# Changing an antibody Fv against a TetR family protein

The target was a TetR family transcriptional regulator C-terminal domain-containing protein from Bacillales.

Target sequence: SVADKNAQVIAMLESPGSVKQSVRQIFQESLNVLKDPERSKACYIINSAIEQIPRDPEVAEYFDKQTKQLETAFYKALVRAQSQGELKKGLHDLSAVARFLNQTRLSLTFQAKLTGDFDALQDLIDVSLSILD

Starting Fv, numbered sequentially along each chain: VH: EVQLQESGPSLVKPSQTLSLTCSVTGDSITFDYWSWIRKFPGNKLEYMGYIDDDGRTRYHPSLKSRISITRDTSKNQYYLQLNSVTTEDTATYYCASEYSYVWGAGTTVTVSS VL: DIVLTQSPATLSVTPGDSVSLSCRASQSVSAELHWYQQKSHESPRLLIKYASSLESGIPSRFSGSGSGTDFTLSINSVETEDFGMYFCQQSGTLLPTFGGGTKLEIK

Predicted starting complex, target first:
């Protein structure tokens, strides 16, 4: 479910080793799940939460809290990568980069439902990850 | 590494206001959710409320009329204010980071005349 | 209002025994259930997050399982430093709640 997926993403971001590779793996696994019709049905639970956000302030706040938790995990992974010399020197606003990567992750499910164009989603993944090159 | 430390009085008289400070090092309080939790005699834990990264708060309904959580981002501190205390507010008070799961050491507050 | 019920309240064991501590939620919390240890006069220490993820620095004799409403913390071959209080916490709601705790004590 959504909580199980979040736990998996957080564990991958906290694992030792290359943060660039961990982020790529997170995005690729998300896309692989969305390509499988049986597995993707569970991912569309996120779509149900999005439809409830304008109607229910508590649902909106809960979703925001969950999103920020994932953003924090991305941020901490980026700080670790920078301290290890993995990131280019010109990459300064790591909180903004973390927000961007997490929002890209969330958008894959939404765009897969809208278009079903997985080649375009792969392009999105590749371009998004290039910010870490 | 994030570290949290509570400070404030150890003794407060009934009907007064309990005021505690949490000093945070190792992380900015503009990132994460920052909470106050208390442990009563008998080891029962109560989550009192939080202040989020944007400064918004949410409080336990039983405390809503008496509690205030605020922050000073320039000092990297956040605060608990609990009005109109009674002896039932005697507890060990902890501040905690929600996303790192780190707690302060706790400060015991006794409410007694 | 999600109530977490921990059992047993007290568990008396000999070092070397293997034990299981239970936490049951009144409603599903999916995998958003965390386990803490608290020794006398210390702050709580995270052991397991998200039901089964072992926190860095915690000995591998600790493990967690479950999802939804039924959760278990297992300690394989209890050591003398493991005695103390254990409590669960759910984060599936905006305001987390805590279980009542299990005291692990030496027989």
């Amino acid at each position: 479910s959504v909580a199980d997926k979040n736990a998996q993403v957080i564990a991958m971001l906290e694992s030792p080793g290359s943060v660039k590779q961990s982020v790529r793996q997170i995005f690729q696994e998300s896309l692989n799940v969305l390509k499988d019709p049986e597995r993707s049905k569970a991912c569309y639970i996120i779509n149900s939460a999005i439809e409830q956000i304008p109607r229910d302030p508590e649902v909106a706040e809960y979703f925001d809290k969950q999103t920020k938790q994932l953003e924090t995990a991305f941020y901490k992974a980026l700080v670790r990568a920078q301290s290890q010399g993995e990131l280019k020197k010109g990459l300064h606003d790591l909180s903004a980069v973390a927000r961007f990567l997490n929002q890209t992750r969330l958008s894959l499910t939404f765009q897969a439902k809208l278009t079903g164009d997985f080649d375009a989603l792969q392009d999105l993944i590749d371009v998004s990850l290039s910010i870490l090159d | 590494e994030v570290q949290l430390q509570e400070s404030g009085p150890s003794l407060v008289k009934p009907s007064q206001t309990l005021s505690l400070t949490c000093s945070v090092t190792g992380d900015s309080i503009t990132f994460d959710y920052w909470s106050w939790i208390r442990k009563f005699p008998g080891n029962k834990l109560e989550y009192m409320g939080y202040i989020d990264d944007d400064g918004r708060t949410r409080y336990h309904p039983s405390l809503k009329s008496r509690i205030s959580i605020t922050r000073d981002t320039s000092k990297n501190q956040y605060y608990l204010q609990l009005n109109s205390v009674t002896t039932e507010d005697t507890a060990t008070y902890y501040c905690a980071s929600e996303y790192s799961y780190v707690w302060g050491a706790g400060t015991t507050v006794t409410v007694s005349s | 209002d999600i109530v977490l019920t921990q059992s047993p309240a007290t568990l008396s064991v000999t070092p070397g025994d293997s034990v299981s501590l239970s936490c049951r939620a009144s409603q599903s919390v999916s995998a958003e259930l965390h386990w803490y240890q608290q020794k006398s006069h210390e702050s709580p220490r995270l052991l397991i997050k998200y039901a089964s993820s072992l926190e860095s620095g915690i000995p591998s004799r600790f493990s967690g399982s479950g999802s939804g409403t039924d959760f278990t913390l297992s300690i394989n071959s209890v050591e003398t430093e493991d005695f103390g209080m254990y409590f669960c916490q759910q984060s599936g709601t905006l305001l987390p709640t805590f279980g009542g705790g299990t005291k692990l004590e030496i027989k």

None of these binders was made or tested; all structures and binding effects were predicted.

## Trial 1: light G92A

Light G92, in CDR-L3, only grazed target Y62. The predicted outcome of G92A was a complex of about the same stability, and the change was not kept. Alanine likewise grazed Y62, so its methyl group apparently added little.

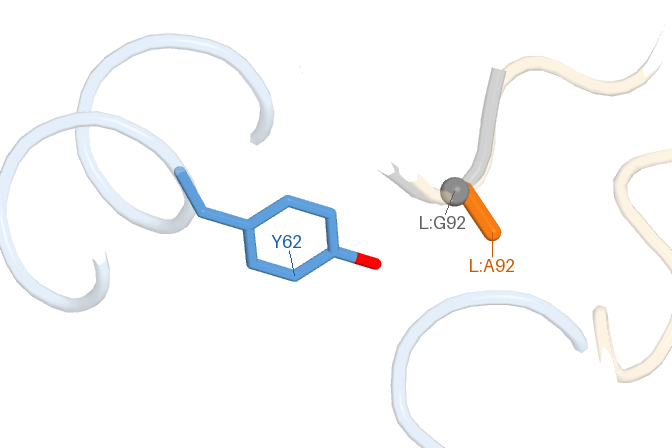
Light G92A beside target Y62, with the old side chain gray, the new one orange and target residues blue. Only one of the repeated predictions is pictured each time, with dashes for its possible hydrogen bonds; a bond that most other predictions lack is treated as absent in the text.

## Trial 2: heavy D27N, Y33L and Y50F; light K49I

Heavy D27 and light K49 formed salt bridges with target K76 and E14, respectively. Heavy Y33 rested against target K65, and heavy Y50 hydrogen-bonded to target E61. The changes greatly loosened the predicted grip and were discarded. The variant could not be placed reliably on the target. Removing two charges and a hydrogen-bond donor together was a plausible cause.

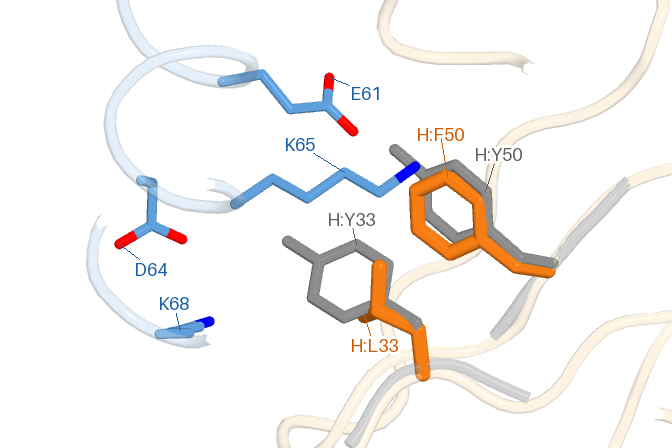
Heavy Y33L and Y50F, superimposed on the earlier pose, with target E61, D64, K65 and K68.

## Trial 3: heavy D54T and Y99V; light E32N and G92A

Heavy D54 paired with target K68. Heavy Y99, in CDR-H3, lay against target K68, Q69 and T72 and hydrogen-bonded to the backbone of K65 and Q69. Light E32 touched target A3 and hydrogen-bonded to Y62, which light G92 grazed. This variant was predicted to bind less tightly than the best design so far and was dropped. Valine kept the packing partners without the hydrogen bonds, while heavy T54 and light N32 made little contact. These losses probably added up.

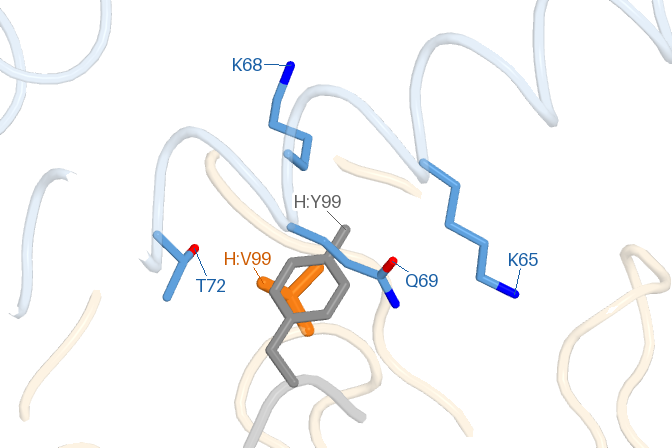
Heavy Y99V with target K65, K68, Q69 and T72.

## Trial 4: heavy D52P

Heavy D52, in CDR-H2, scarcely reached target K68. Once D52P was introduced, predicted binding became neither clearly tighter nor weaker, and aspartate stayed. Proline made no lasting contact, suggesting that this position contributed little.

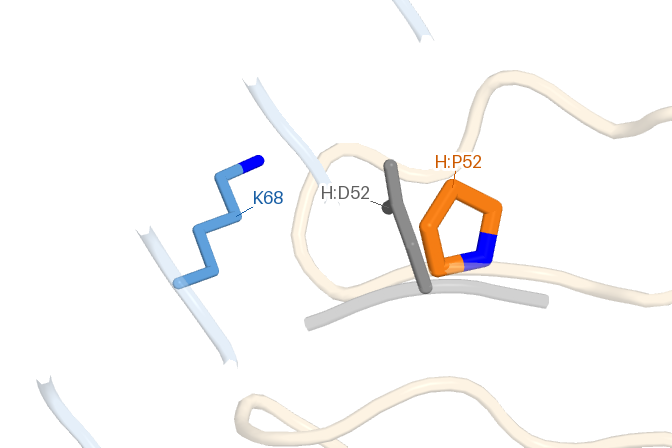
Heavy D52P with target K68.

## Trial 5: heavy F31N

Heavy F31, in CDR-H1, leaned on target Y75 and S95. F31N left the computed stability of the complex essentially unchanged and was not adopted. Asparagine merely brushed target T72, so the ring's contacts appeared dispensable.

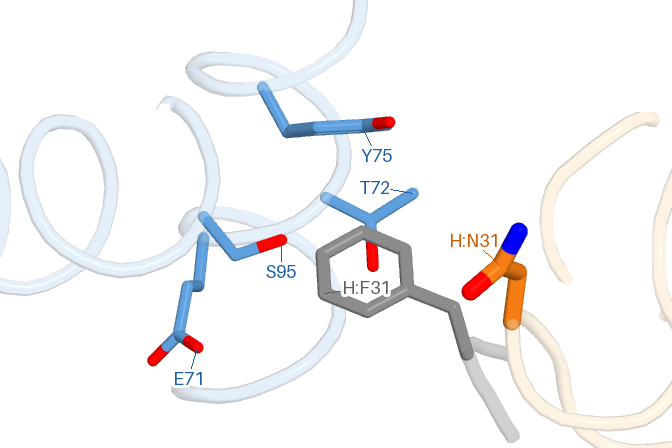
Heavy F31N with target E71, T72, Y75 and S95.

## Trial 6: light S91A

Light S91, in CDR-L3, made glancing contact with target Y62 and Q66. S91A kept the predicted grip about as it was, and serine was retained. Alanine still brushed Y62, and the hydroxyl seemed to matter little.

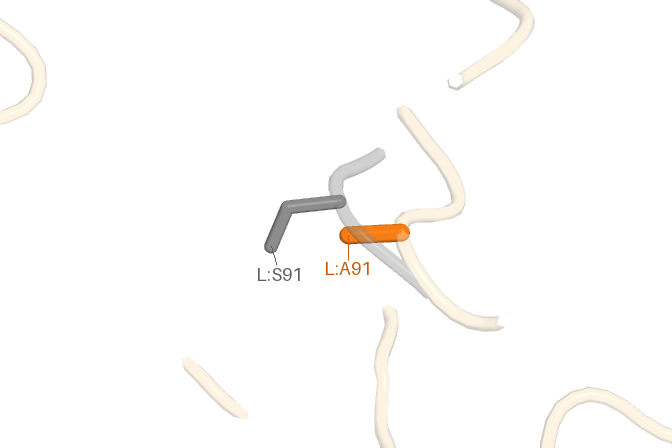
Light S91A, with no target residue near enough to draw.

## Trial 7: light L94F

Light L94, in CDR-L3, nestled against target E61, Y62 and K65, and its backbone hydrogen-bonded to K65. The L94F variant was predicted to bind far less tightly than the best design so far and was rejected. No dependable binding geometry emerged. The larger, rigid ring may not have fitted where leucine did.

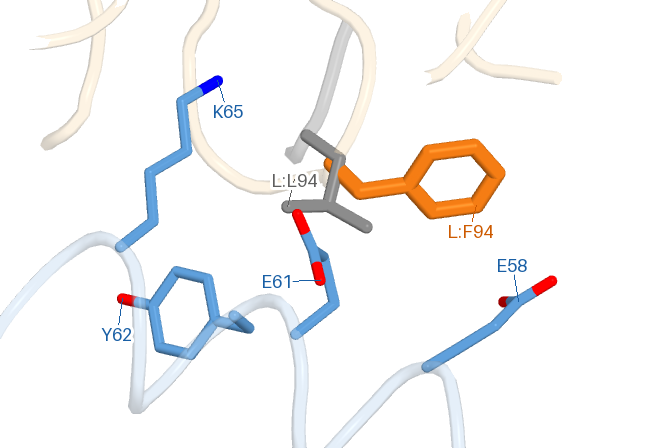
Light L94F with target E58, E61, Y62 and K65.

## Trial 8: heavy Y33I

Heavy Y33, in CDR-H1, lay against target K65. Once Y33I was introduced, the Fv became a weaker binder in the prediction, so tyrosine stayed. Isoleucine still touched K65, but heavy D52 now sat near the like-charged target D64. Tyrosine's flat ring may have supported the lysine's aliphatic stem better than a branched side chain did.

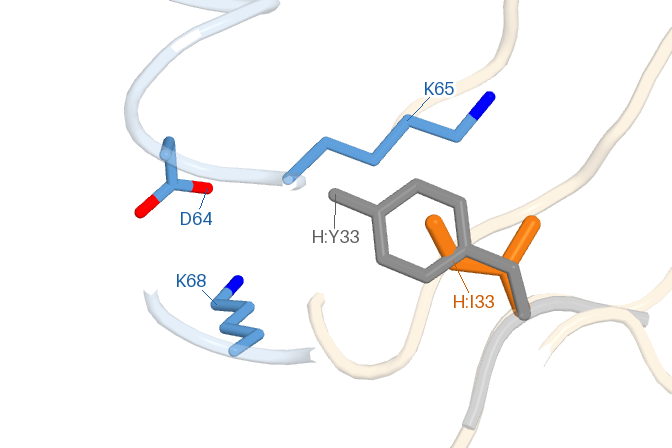
Heavy Y33I with target D64, K65 and K68.

## Trial 9: heavy F31T and R56V; light S91T and G92P

Heavy F31 touched target Y75 and S95, while heavy R56 formed a salt bridge with target D64 near the like-charged K68. Light S91 and G92 both grazed target Y62. Together the changes were predicted to destabilize the complex severely and were abandoned. The variant's placement was too uncertain to assign contacts. Losing the salt bridge or constraining CDR-L3 with proline could have contributed.

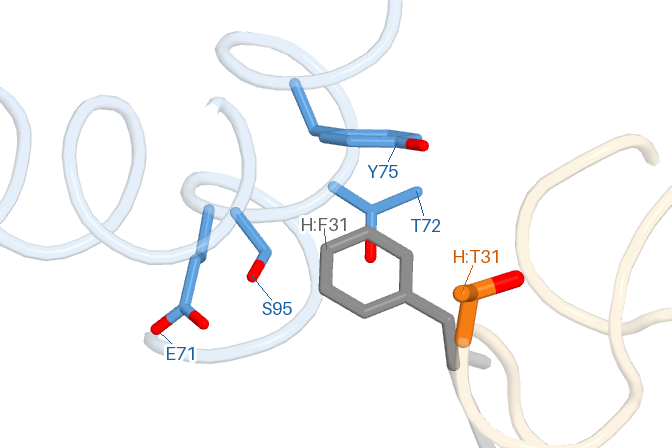
Heavy F31T, superimposed on the earlier pose, with target E71, T72, Y75 and S95.

## Trial 10: light K49Y

Light K49, a framework residue, formed a salt bridge with target E14. K49Y loosened the predicted grip sharply and was not kept. Tyrosine only skimmed target A7, I10, A11 and E14, and neighboring light Y50 lost contact with I10. Such faint contacts apparently could not replace the charge pair.

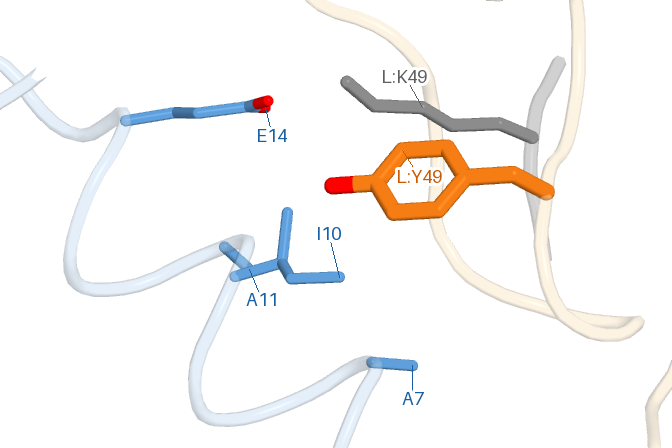
Light K49Y with target A7, I10, A11 and E14.

## Trial 11: heavy Y99F

Heavy Y99 lay across target K68, Q69 and T72, with hydrogen bonds to the backbone of K65 and Q69. The Y99F variant was predicted to bind more tightly and became the best design so far. Phenylalanine gave up the hydrogen bonds but packed against all four residues, and heavy Y33 gained contact with K68. The site probably rewarded the ring itself, while the hydroxyl's bonds may not have repaid the cost of shedding water.

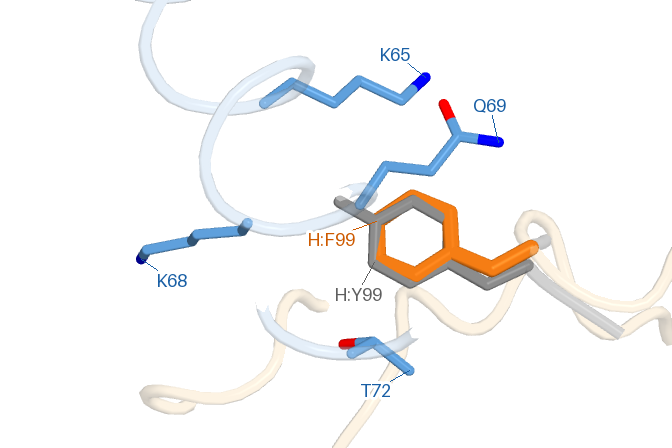
Heavy Y99F with target K65, K68, Q69 and T72.

## Trial 12: heavy F31L, D53Q and S100D; light E32Q

Heavy F31 touched target Y75 and S95, heavy D53 paired with target K68, and heavy S100 scarcely reached target K76. Light E32 touched target A3 and hydrogen-bonded to Y62. Once these changes joined heavy Y99F, the Fv became a tighter predicted binder and the best design so far.

Heavy L31 packed against target Y75 and K76, heavy Q53 hydrogen-bonded to target T72, and heavy D100 formed a salt bridge with K76. Light Q32 still touched target A3 and hydrogen-bonded to D4, as did light S30 and the light A31 backbone. The new charge pair likely helped, as may removing a negative charge near target D4, but no change was isolated.

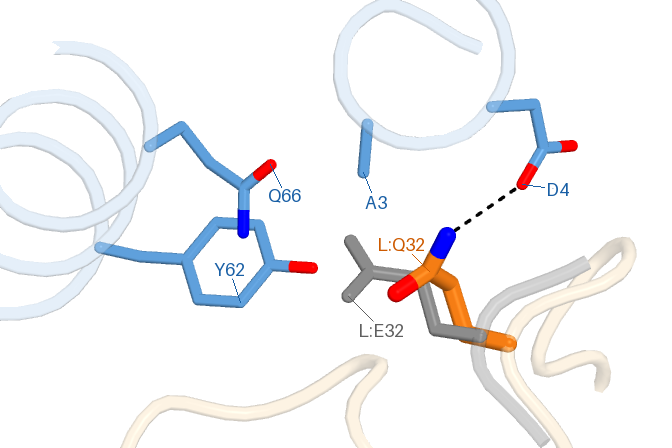
Light E32Q with target A3, D4, Y62 and Q66.

## Trial 13: heavy Y33F and Q53F; light Y50F and S91D

Heavy Y33 rested on target K65 and K68, and heavy Q53 hydrogen-bonded to target T72. Light Y50 touched target A7, and the light S91 backbone hydrogen-bonded to target Y62. The predicted outcome was a less stable complex, and the changes were dropped. Most of these contacts survived, but heavy F53 traded the T72 bond for packing against K68, and light Q32 lost its bond to target D4. The added nonpolar contact apparently did not compensate.

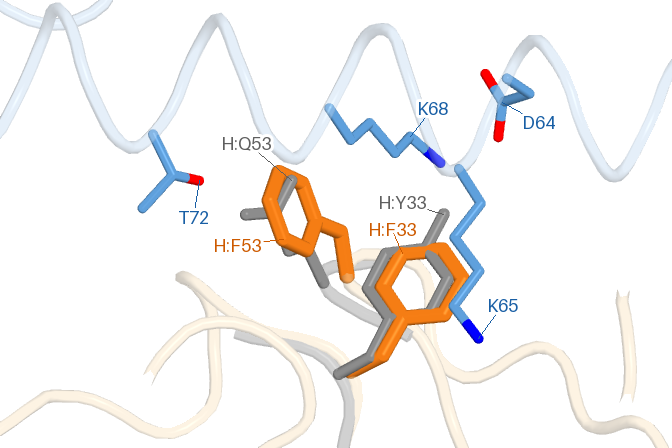
Heavy Y33F and Q53F with target D64, K65, K68 and T72.

## Trial 14: heavy L31W, Y33H and E98L; light S91N

Heavy L31 touched target Y75 and K76, and heavy Y33 touched target K65 and K68. Heavy E98 formed a salt bridge with K65, and the light S91 backbone bonded to target Y62. The changes loosened the modelled grip and were set aside. Tryptophan spread over more of the target and light N91 hydrogen-bonded to K65, but heavy H33 and L98 largely released that lysine. Heavy Y50 also lost its bond to target E61. Depriving K65 of its counter-charge was a likely cost.

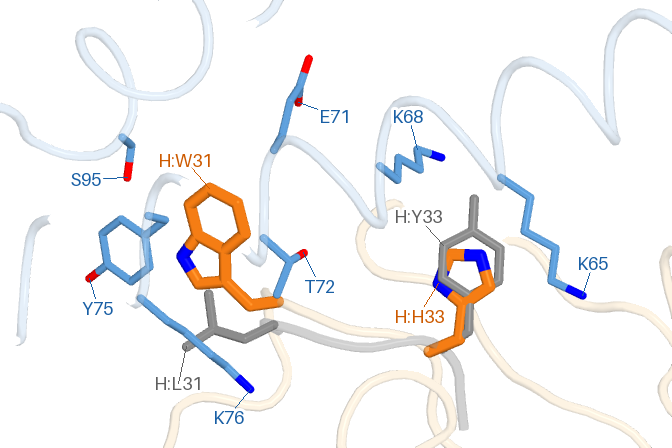
Heavy L31W and Y33H with target K65, K68, E71, T72, Y75, K76 and S95.

## Trial 15: heavy L31S and Y50S; light S30T and Y50R

Heavy L31 lay against target Y75 and K76, and heavy Y50 hydrogen-bonded to target E61. Light S30 bonded to target S1 and D4, and light Y50 touched target A7. This variant was predicted to bind less tightly than the best design so far and was discarded. Light T30 and R50 still contacted D4 and A7, respectively, but both heavy-chain serines made little or no contact, probably because they were too short.

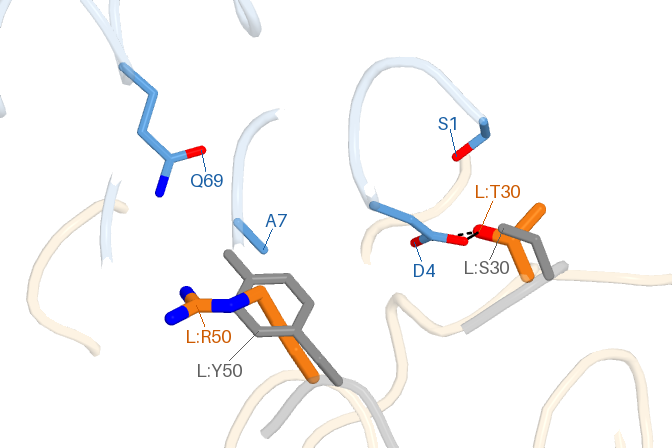
Light Y50R and S30T with target S1, D4, A7 and Q69.

## Trial 16: heavy D54G and E98K; light S30R and G92A

Heavy D54 by now only brushed target K68, while heavy E98 paired with target K65. Light S30 bonded to target S1 and D4, and light G92 grazed target Y62. Once the changes were introduced, the Fv became a much weaker predicted binder, and none was kept. No trustworthy arrangement of the complex was found. Repulsion between heavy K98 and target K65 was a plausible but unproven cause.

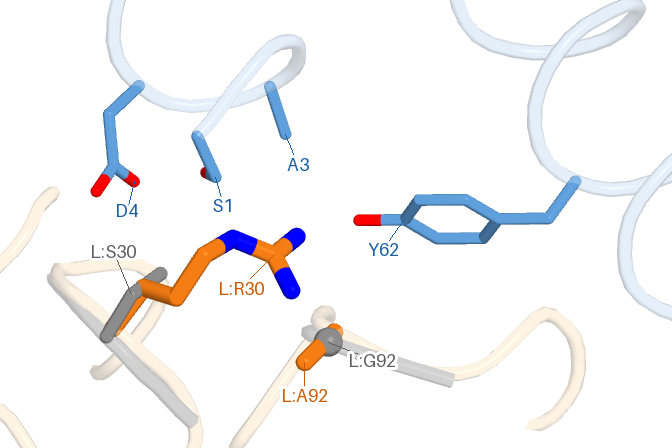
Light S30R and G92A, superimposed on the earlier pose, with target S1, A3, D4 and Y62.

## The final design: heavy F31L, D53Q, Y99F and S100D; light E32Q

The best design overall combined the changes from trials 11 and 12. It was predicted to bind far better than the starting Fv, with a confidently modelled interface.

Final sequence: VH: EVQLQESGPSLVKPSQTLSLTCSVTGDSITLDYWSWIRKFPGNKLEYMGYIDQDGRTRYHPSLKSRISITRDTSKNQYYLQLNSVTTEDTATYYCASEFDYVWGAGTTVTVSS VL: DIVLTQSPATLSVTPGDSVSLSCRASQSVSAQLHWYQQKSHESPRLLIKYASSLESGIPSRFSGSGSGTDFTLSINSVETEDFGMYFCQQSGTLLPTFGGGTKLEIK

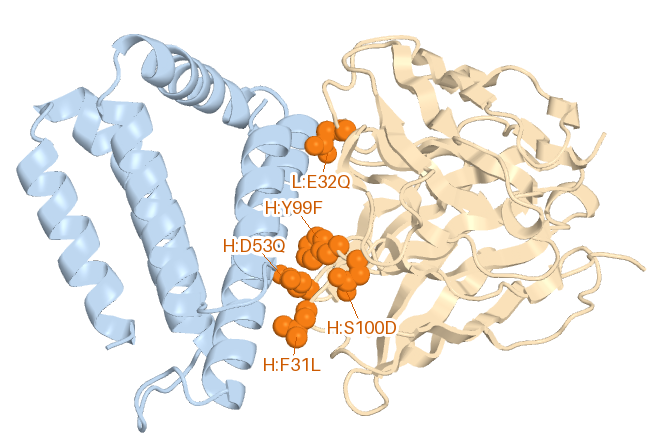
The final complex, with the target pale blue, the binder pale orange and side chains that differ from the start as orange spheres.

## What the target wanted from a binder

The predictions favored complementary charges: heavy E98 facing target K65, heavy D27 and D100 facing target K76, heavy R58 facing target E61, and light K49 facing target E14. For packing along the target helix from E61 to T72, they favored phenylalanine at heavy 99, tyrosine at heavy 33 and leucine at light 94. Neutral hydrogen-bonding groups completed the preferred interface, with heavy Y50 reaching target E61, heavy Q53 reaching target T72, and light S30 and Q32 reaching target D4, although these positions were varied only in groups.

The single changes tried at heavy 31 and 52 and light 91 and 92 made little predicted difference. The clearest choices to avoid were phenylalanine at light 94, tyrosine in place of the charge at light 49, and isoleucine at heavy 33. Less directly, the predictions also argued against removing or reversing the charge of heavy E98.